Q: How does a small protein grip a site made of exposed strand backbone and hydrophobic side chains, bordered by lysines? The target is a peptidase C39-like domain-containing protein from Candidatus Yanofskybacteria, and the design is a 63-residue minibinder.

Target: MIKDIVLTIPLVDQFKEIKDKKWKNKSCAICSAKMLINFGNKNQAEIEIGQLLSEAIKMGGCLENIGWKHKTITDLAKKYGVKLSFIKKFPKTVQEKSRWLKKLEKSIVSGKPVAVSVYYKLSKKNGGHMVVINGIRQKDKIVIGYHIQDPDNRFNGNNYYLSKDKFLLGWRGGMIYFSN

Starting binder: MERITVDNDPDGNLVVTVTSRDPKGRERVVRGTLPVDPRDPERNRRRIEAFIAELLRIIAPPR

Modelled complex:
Amino acid sequence: MIKDIVLTIPLVDQFKEIKDKKWKNKSCAICSAKMLINFGNKNQAEIEIGQLLSEAIKMGGCLENIGWKHKTITDLAKKYGVKLSFIKKFPKTVQEKSRWLKKLEKSIVSGKPVAVSVYYKLSKKNGGHMVVINGIRQKDKIVIGYHIQDPDNRFNGNNYYLSKDKFLLGWRGGMIYFSN
Amino acid sequence: MERITVDNDPDGNLVVTVTSRDPKGRERVVRGTLPVDPRDPERNRRRIEAFIAELLRIIAPPR
Repeated sequence: MIKDIVLTIPLVDQFKEIKDKKWKNKSCAICSAKMLINFGNKNQAEIEIGQLLSEAIKMGGCLENIGWKHKTITDLAKKYGVKLSFIKKFPKTVQEKSRWLKKLEKSIVSGKPVAVSVYYKLSKKNGGHMVVINGIRQKDKIVIGYHIQDPDNRFNGNNYYLSKDKFLLGWRGGMIYFSN
Repeated sequence: MERITVDNDPDGNLVVTVTSRDPKGRERVVRGTLPVDPRDPERNRRRIEAFIAELLRIIAPPR
């Protein structure tokens, strides 16, 4: 029996919403951060993406030739009263991979989205990218895939489905998730 | 207050949408899809009830 559970989260489209041409192609992590911060910030109006980007730049959060630091995103969320944590390393064992995937999946079924670091278009030939997992598909209580909000909406990034096997081909081991 | 809608998709799957509005007017929505067997209505009823309860737990704010 296959069932889907999807948290409805407004997509932050980096190519539509980032106006600064210098940052438009570099802002997937900041767009992902906005999706999490807006989700977690129950007491404030919607956060303007240009302001969020400017704050992240002032924090020195973007490393040349690497991208945005996970710590910058969690520090940025803290400014808005949202507590996020991160893991930034590749799992070294099958047990570590399993534990981290279980943490991600448990967050979704607890009603909380998770940002994940992937290779762009799931290919190790490409640089890094960040997307938000907002749902799961289960077959007989086993998670078989994820629903994704991808800030690169030029390729239908709004709430698309990705099988767990395909996700694992491009996952870089990092994630940003809501703290308890 | 939670609002629950129950529909079917073109393939006959149950589509449940749970909407919760907090006192400050912020809205949260969770959507679930569940297959049903038209030949076993009592099992479907139990599955639907369990699924609605699951989605309500997912959308509930943490204490």

A: In the starting model, the binder's third strand pairs with target D4, V6 and T8, while its helix covers target I5 and V109. Every structure here, and every gain, loss or tie in binding, is a computational estimate rather than a measurement.

Q: P35E in the binder: good idea or bad idea for binding?

A: Good idea: predicted affinity rises. In the loop after the third strand, proline rests against target M1 and I2. Glutamate keeps those contacts and adds hydrogen bonding to the I2 backbone. Proline has no backbone NH, so replacing it plausibly extends the strand pairing. This mutant becomes the parent, the design that further changes build on.

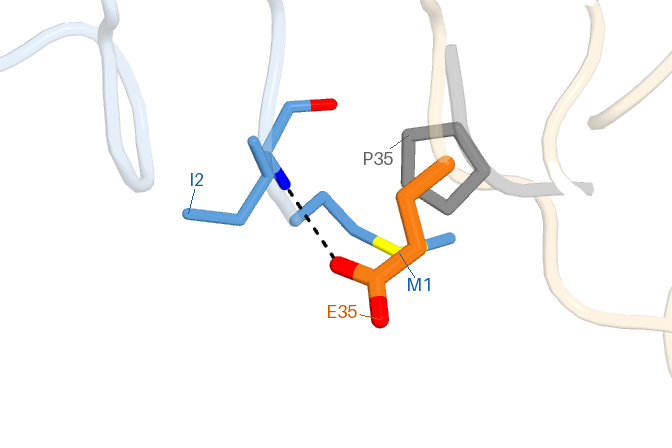
P35E beside target M1 and I2, with the old side chain gray, the new one orange and target residues blue. These views use one predicted model apiece and draw its polar contacts as dashes; the description keeps to bonds found in a majority of the models.

Q: Does L55F give better affinity than the parent has?

A: No, far poorer predicted affinity. L55 on the binder's helix lies against target I5, and with phenylalanine no reliable bound arrangement emerges. The ring may be too bulky for that space.

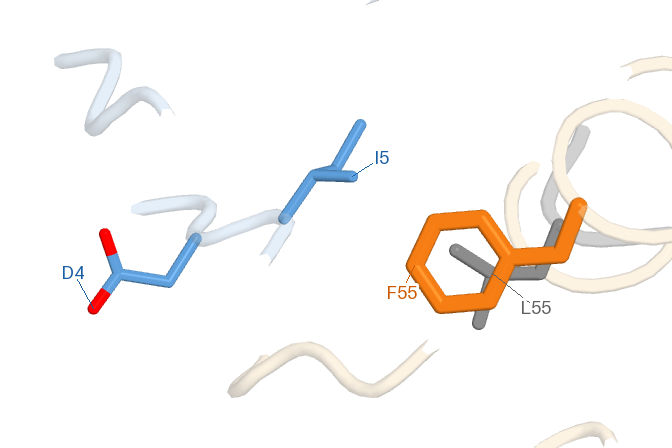
L55F overlaid on the parent's pose, near target D4 and I5.

Q: Determine whether binding rises after E54L.

A: No, predicted binding falls sharply. The binder's helical E54 forms a salt bridge with target K3, which leucine cannot make, and the mutant has no convincing placement. This parent seems to depend on that charge pair.

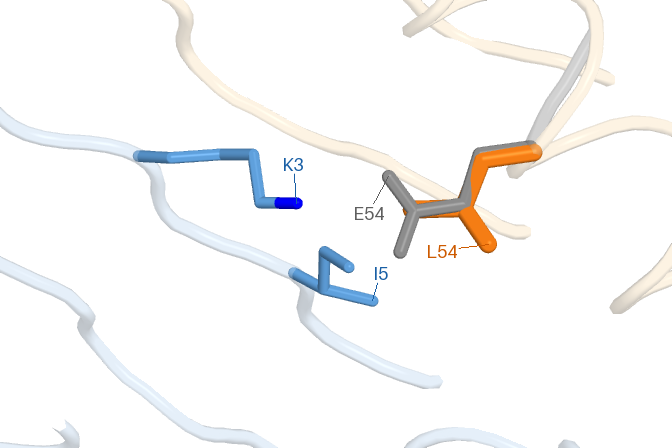
E54L overlaid on the parent's pose, near target K3 and I5.

Q: How does R31K look for binding?

A: Unremarkable, with predicted binding about unchanged. Either residue at this strand position pairs with target V6 through the backbone, which probably explains the tolerance. The parent keeps arginine.

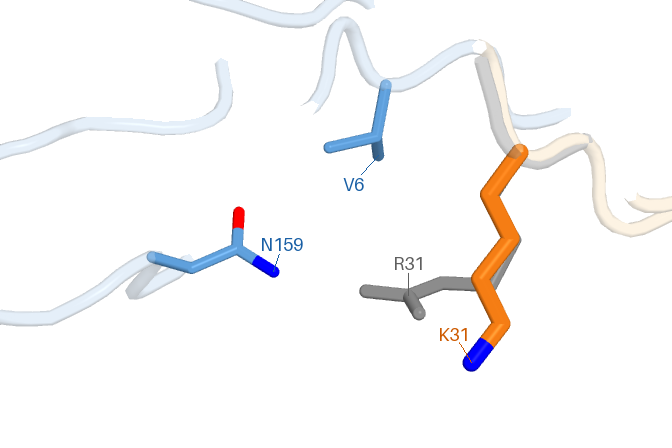
R31K with target V6 and N159.

Q: Is G32R a good idea or a bad one?

A: A bad one; computed binding drops steeply. This glycine in the pairing strand only grazes target D4, yet the arginine mutant cannot be placed with confidence. A residue with little contact may matter because it takes up so little room.

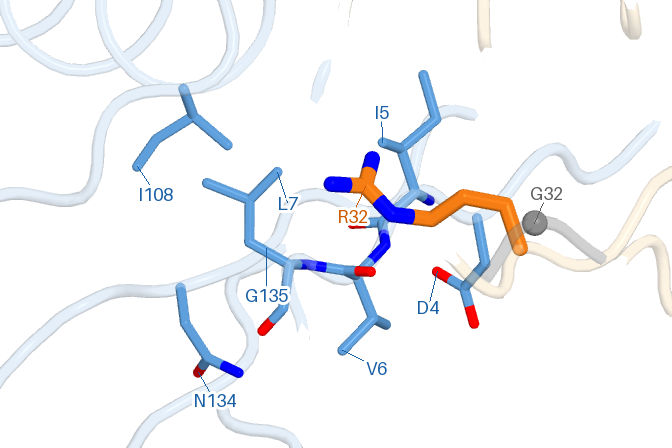
G32R overlaid on the parent's pose, among target residues including D4, I5, L7 and I108.

Q: Does R26S+E54N+I58K improve on the parent's affinity?

A: No, expected affinity is much poorer, with no dependable complex. In the parent, binder R26 hydrogen-bonds to the backbone of target N38, binder E54 pairs with target K3, and binder I58 covers target I5 and V109. Shortening the first, neutralizing the second or putting a charge on the third could each hurt, and their effects cannot be separated.

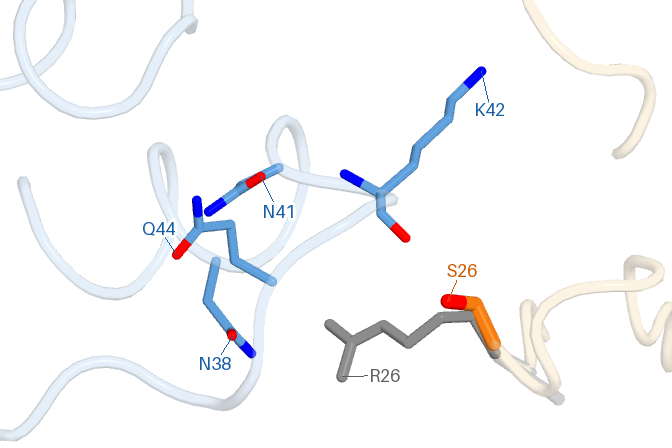
R26S overlaid on the parent's pose, near target N38, N41 and K42.

Q: Does binding rise after L34F+R47Q+F51Y+I58V?

A: No, it is predicted to fall a long way, and the bound geometry becomes uncertain. The parent's strand residue L34 touches target K3, while its helix residues R47, F51 and I58 together cover target M1, K3, I5 and V109. Reshaping so much of that surface may spoil the fit, though no single change can be blamed.

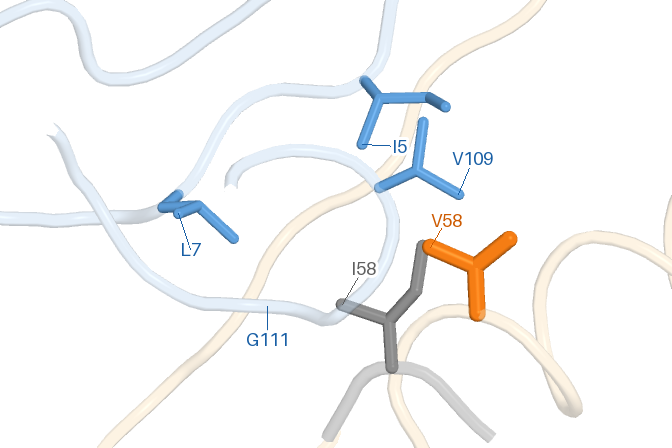
I58V with target I5, L7, V109 and G111.

Q: How does R26K+R31K+R63Q look?

A: Promising: modelled binding improves. On the binder's strand, K26 keeps arginine's hydrogen bond to the target N38 backbone, adds one to the N41 backbone, and settles against N41 and K42. Binder V30 also gains contact with target L7. R31K is neutral alone and binder position 63 has no lasting contact either way, so R26K is the likeliest contributor, though it is not isolated. All three changes enter the parent.

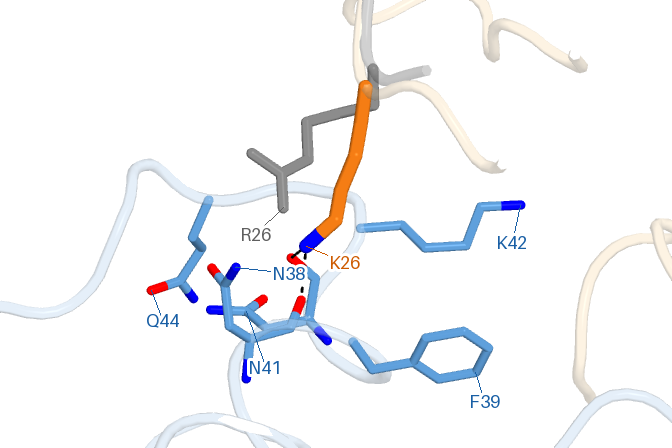
R26K with target N38, F39, N41 and K42.

Q: K26D+R28Y+R47K+I58A: good idea or bad?

A: Bad; predicted binding drops heavily, leaving no trustworthy pose. Aspartate cannot donate the hydrogen bonds that binder K26 offers the target backbone, and alanine would cover less of target I5 and V109 than isoleucine does. Both are plausible causes, but the binder's R28 and R47, which touch target F39 and M1 respectively, change too.

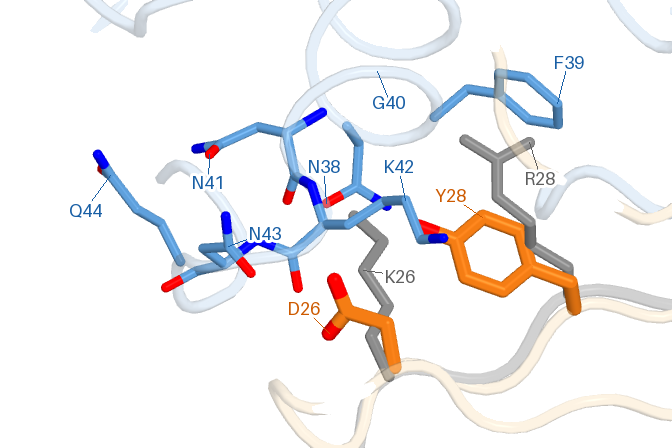
K26D and R28Y overlaid on the parent's pose, near target N38, F39, N41 and K42.

Q: Does K24H+R47E+P61R+P62A give better affinity than the parent?

A: Yes, better predicted affinity. The two prolines at the end of the binder's helix make little contact. Now R61 hydrogen-bonds to the backbone of target V109 and leans on S110, while binder A62 meets target G111. Removing the prolines may let the helix finish more regularly, although the changes share the credit.

Binder E47 touches target M1 as arginine does, and binder H24 only brushes target K42 and Q44, where lysine contacts N43. Binder K26 shifts its packing from target N41 to F39, and binder E35 loses target M1. This mutant is the new parent.

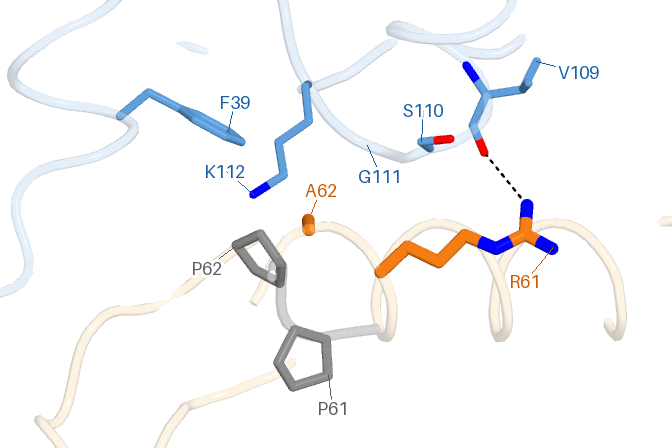
P62A and P61R near target V109, S110 and G111, with the old binder overlaid on the new pose.

Q: Determine whether binding rises with N13D+R28Y+T33V.

A: No, it stays roughly flat in the prediction. Binder Y28 still lies against target F39 but lacks arginine's hydrogen bond to its backbone, and binder K26 loses its F39 contact. A new hydrogen bond between binder Q63 and target K42 may compensate. Binder V33 preserves the pairing with target D4, and binder position 13 stays off the interface. The parent stands.

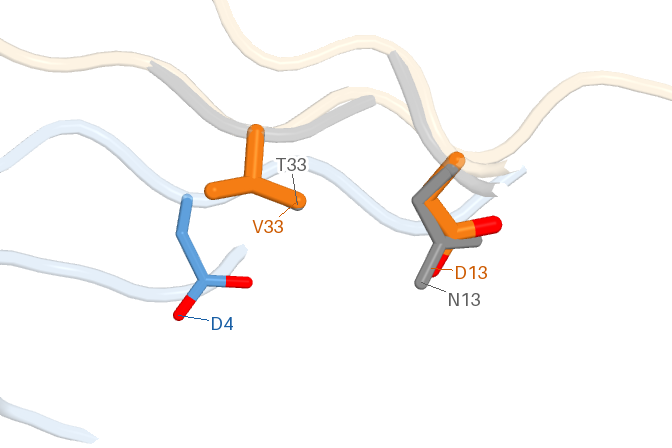
T33V and N13D, with target D4.

Q: How does T19S+R28Y+E54L look for binding?

A: Unremarkable: computed binding is about the same, so nothing is carried forward. Binder position 19 has no stable target contact, and Y28 again rests on target F39. Binder Q63 gains its bond to target K42, while binder K26 loses its bond to target N41. Binder L54 gives up the salt bridge to target K3 and scarcely reaches I5. Since E54L alone is very costly in an earlier parent, the contacts gained since, or the accompanying changes, may cushion the loss.

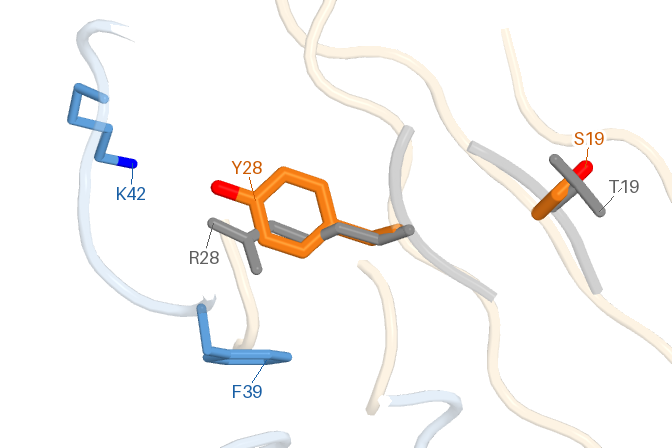
R28Y and T19S, with target F39 and K42.

Q: Is V29Y+V30Y+T33Y+E35Y a good idea or a bad one?

A: Bad; expected binding drops greatly. The tyrosines retain backbone pairing with target T8, D4 and I2 and contact with L7. Binder Y33 even adds packing against target D4 and V6, and binder R43 gains a salt bridge to target D140. However, binder F51 leaves target I5, binder K26 loses target F39 and N41, and extra hydrogen bonds to target T8 and I2 disappear. The bulky rings may shift the binder out of its best fit.

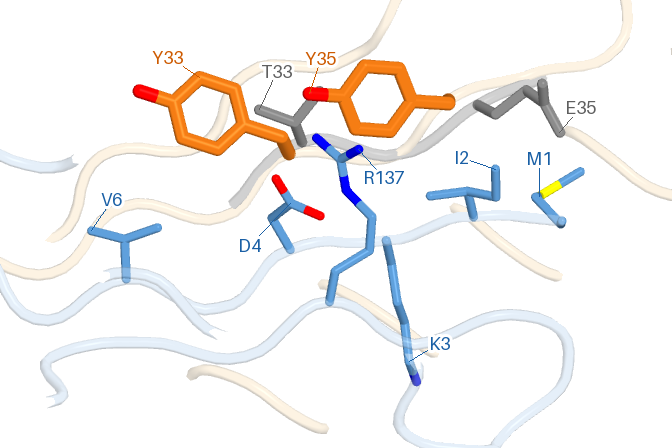
E35Y and T33Y near target residues including I2, D4 and V6.

Q: Does R28M+R43K+I58L+A62V beat the parent's affinity?

A: No, its modelled affinity is far poorer. Binder L58 touches target V109 and G111 but no longer I5, and binder V30 loses target L7. Binder M28 contacts target F39 without arginine's hydrogen bond, and binder K43 hardly reaches target M1, which arginine touches. Binder V62 adds contact with target F39, and binder K26 trades packing there for a hydrogen bond. Poorer coverage of target I5 and L7 may outweigh these gains.

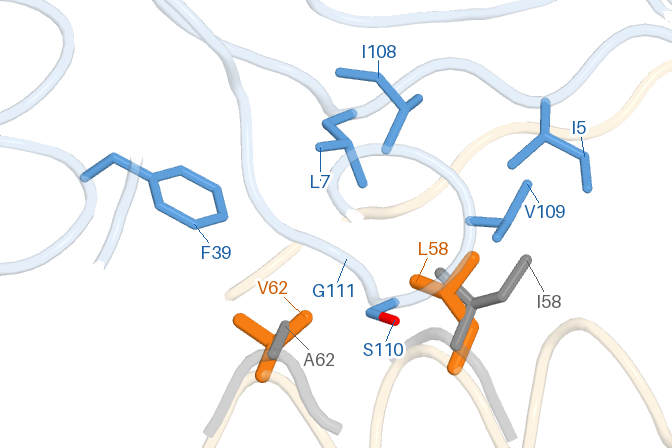
I58L and A62V near target I5, L7, F39, V109 and G111.

Q: Does binding rise after T33V alone?

A: No, predicted binding stays flat, and the parent is kept. Valine resembles threonine in shape, suits a strand and makes the same backbone bond to target D4, so the hydroxyl appears dispensable.

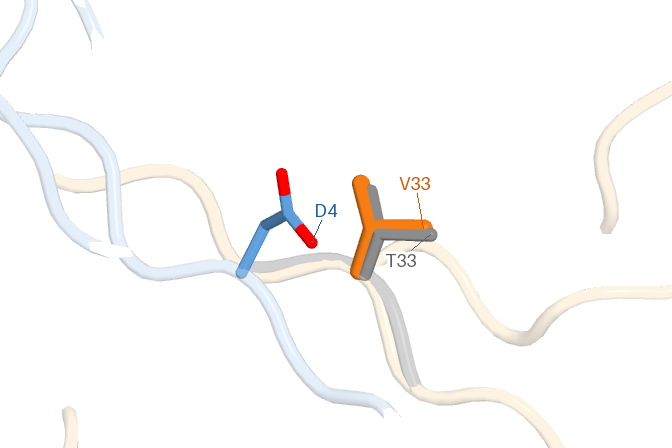
T33V beside target D4.

Q: How does E47Y+E54L+R61V+A62T look?

A: Poor; predicted binding deteriorates severely, and no clear docking emerges. These helix changes affect the parent's contacts with target M1, K3, V109, S110 and G111 together. Valine and threonine are beta-branched and tend to suit helices poorly, so they may disturb the helix end just as the salt bridge is removed.

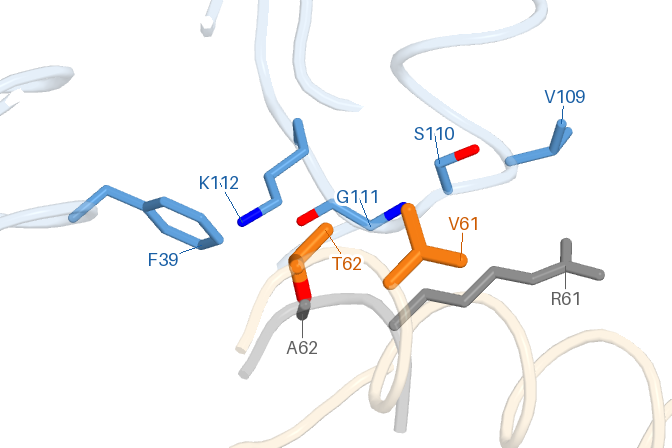
A62T and R61V overlaid on the parent's pose, near target V109, S110 and G111.

Q: R28Y+T33V+E54L: good idea or bad?

A: Neither, really. Computed binding holds steady, and the parent stays. Binder Y28 keeps only the packing against target F39, and binder V33 both pairs with and touches target D4. Binder L54 loses the salt bridge, and binder F51 loses target I5. In possible compensation, binder E47 takes over the pairing with target K3, while binder K26 and Q63 gain hydrogen bonds to target F39 and K42 respectively.

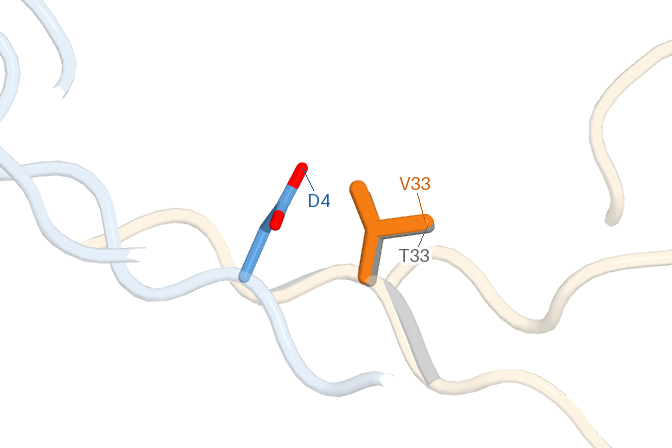
The T33V change of this mutant, beside target D4.

Q: Which design comes out best overall?

A: The one carrying K24H+R26K+R31K+P35E+R47E+P61R+P62A+R63Q. It is predicted to bind far better than the start, with a confidently modelled interface.

Final binder: MERITVDNDPDGNLVVTVTSRDPHGKERVVKGTLEVDPRDPERNRREIEAFIAELLRIIARAQ

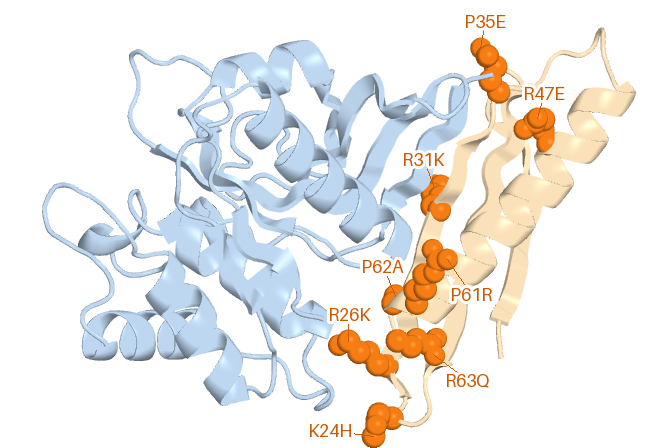
The whole final complex, with the target pale blue, the binder pale orange and side chains that differ from the start as orange spheres.

Q: What does this target want from a binder?

A: The predictions favor a strand whose positions 29, 31, 33 and 35 pair with target T8, V6, D4 and I2. Conservative swaps are tolerated at 31 and 33, while glutamate is preferred to proline at 35, and glycine to arginine at 32. Alongside, hydrophobic binder residues V30, F51, L55 and I58 cover target L7, I5 and V109.

At the edges, the favored design reaches the target backbone around N38 to N41 with the hydrogen-bond donor K26, and ends its helix with R61 and a small A62 against target V109 to G111. Binder position 28 can meet target F39 with arginine or tyrosine. An acidic partner for target K3 appears useful, though its importance depends on the surrounding design.

The predictions disfavor extra bulk at binder positions 32 and 55, a row of tyrosines along the strand, and reworking the hydrophobic face of the helix. Every mutant that replaces binder I58 fares far worse in the predictions, although always alongside other changes.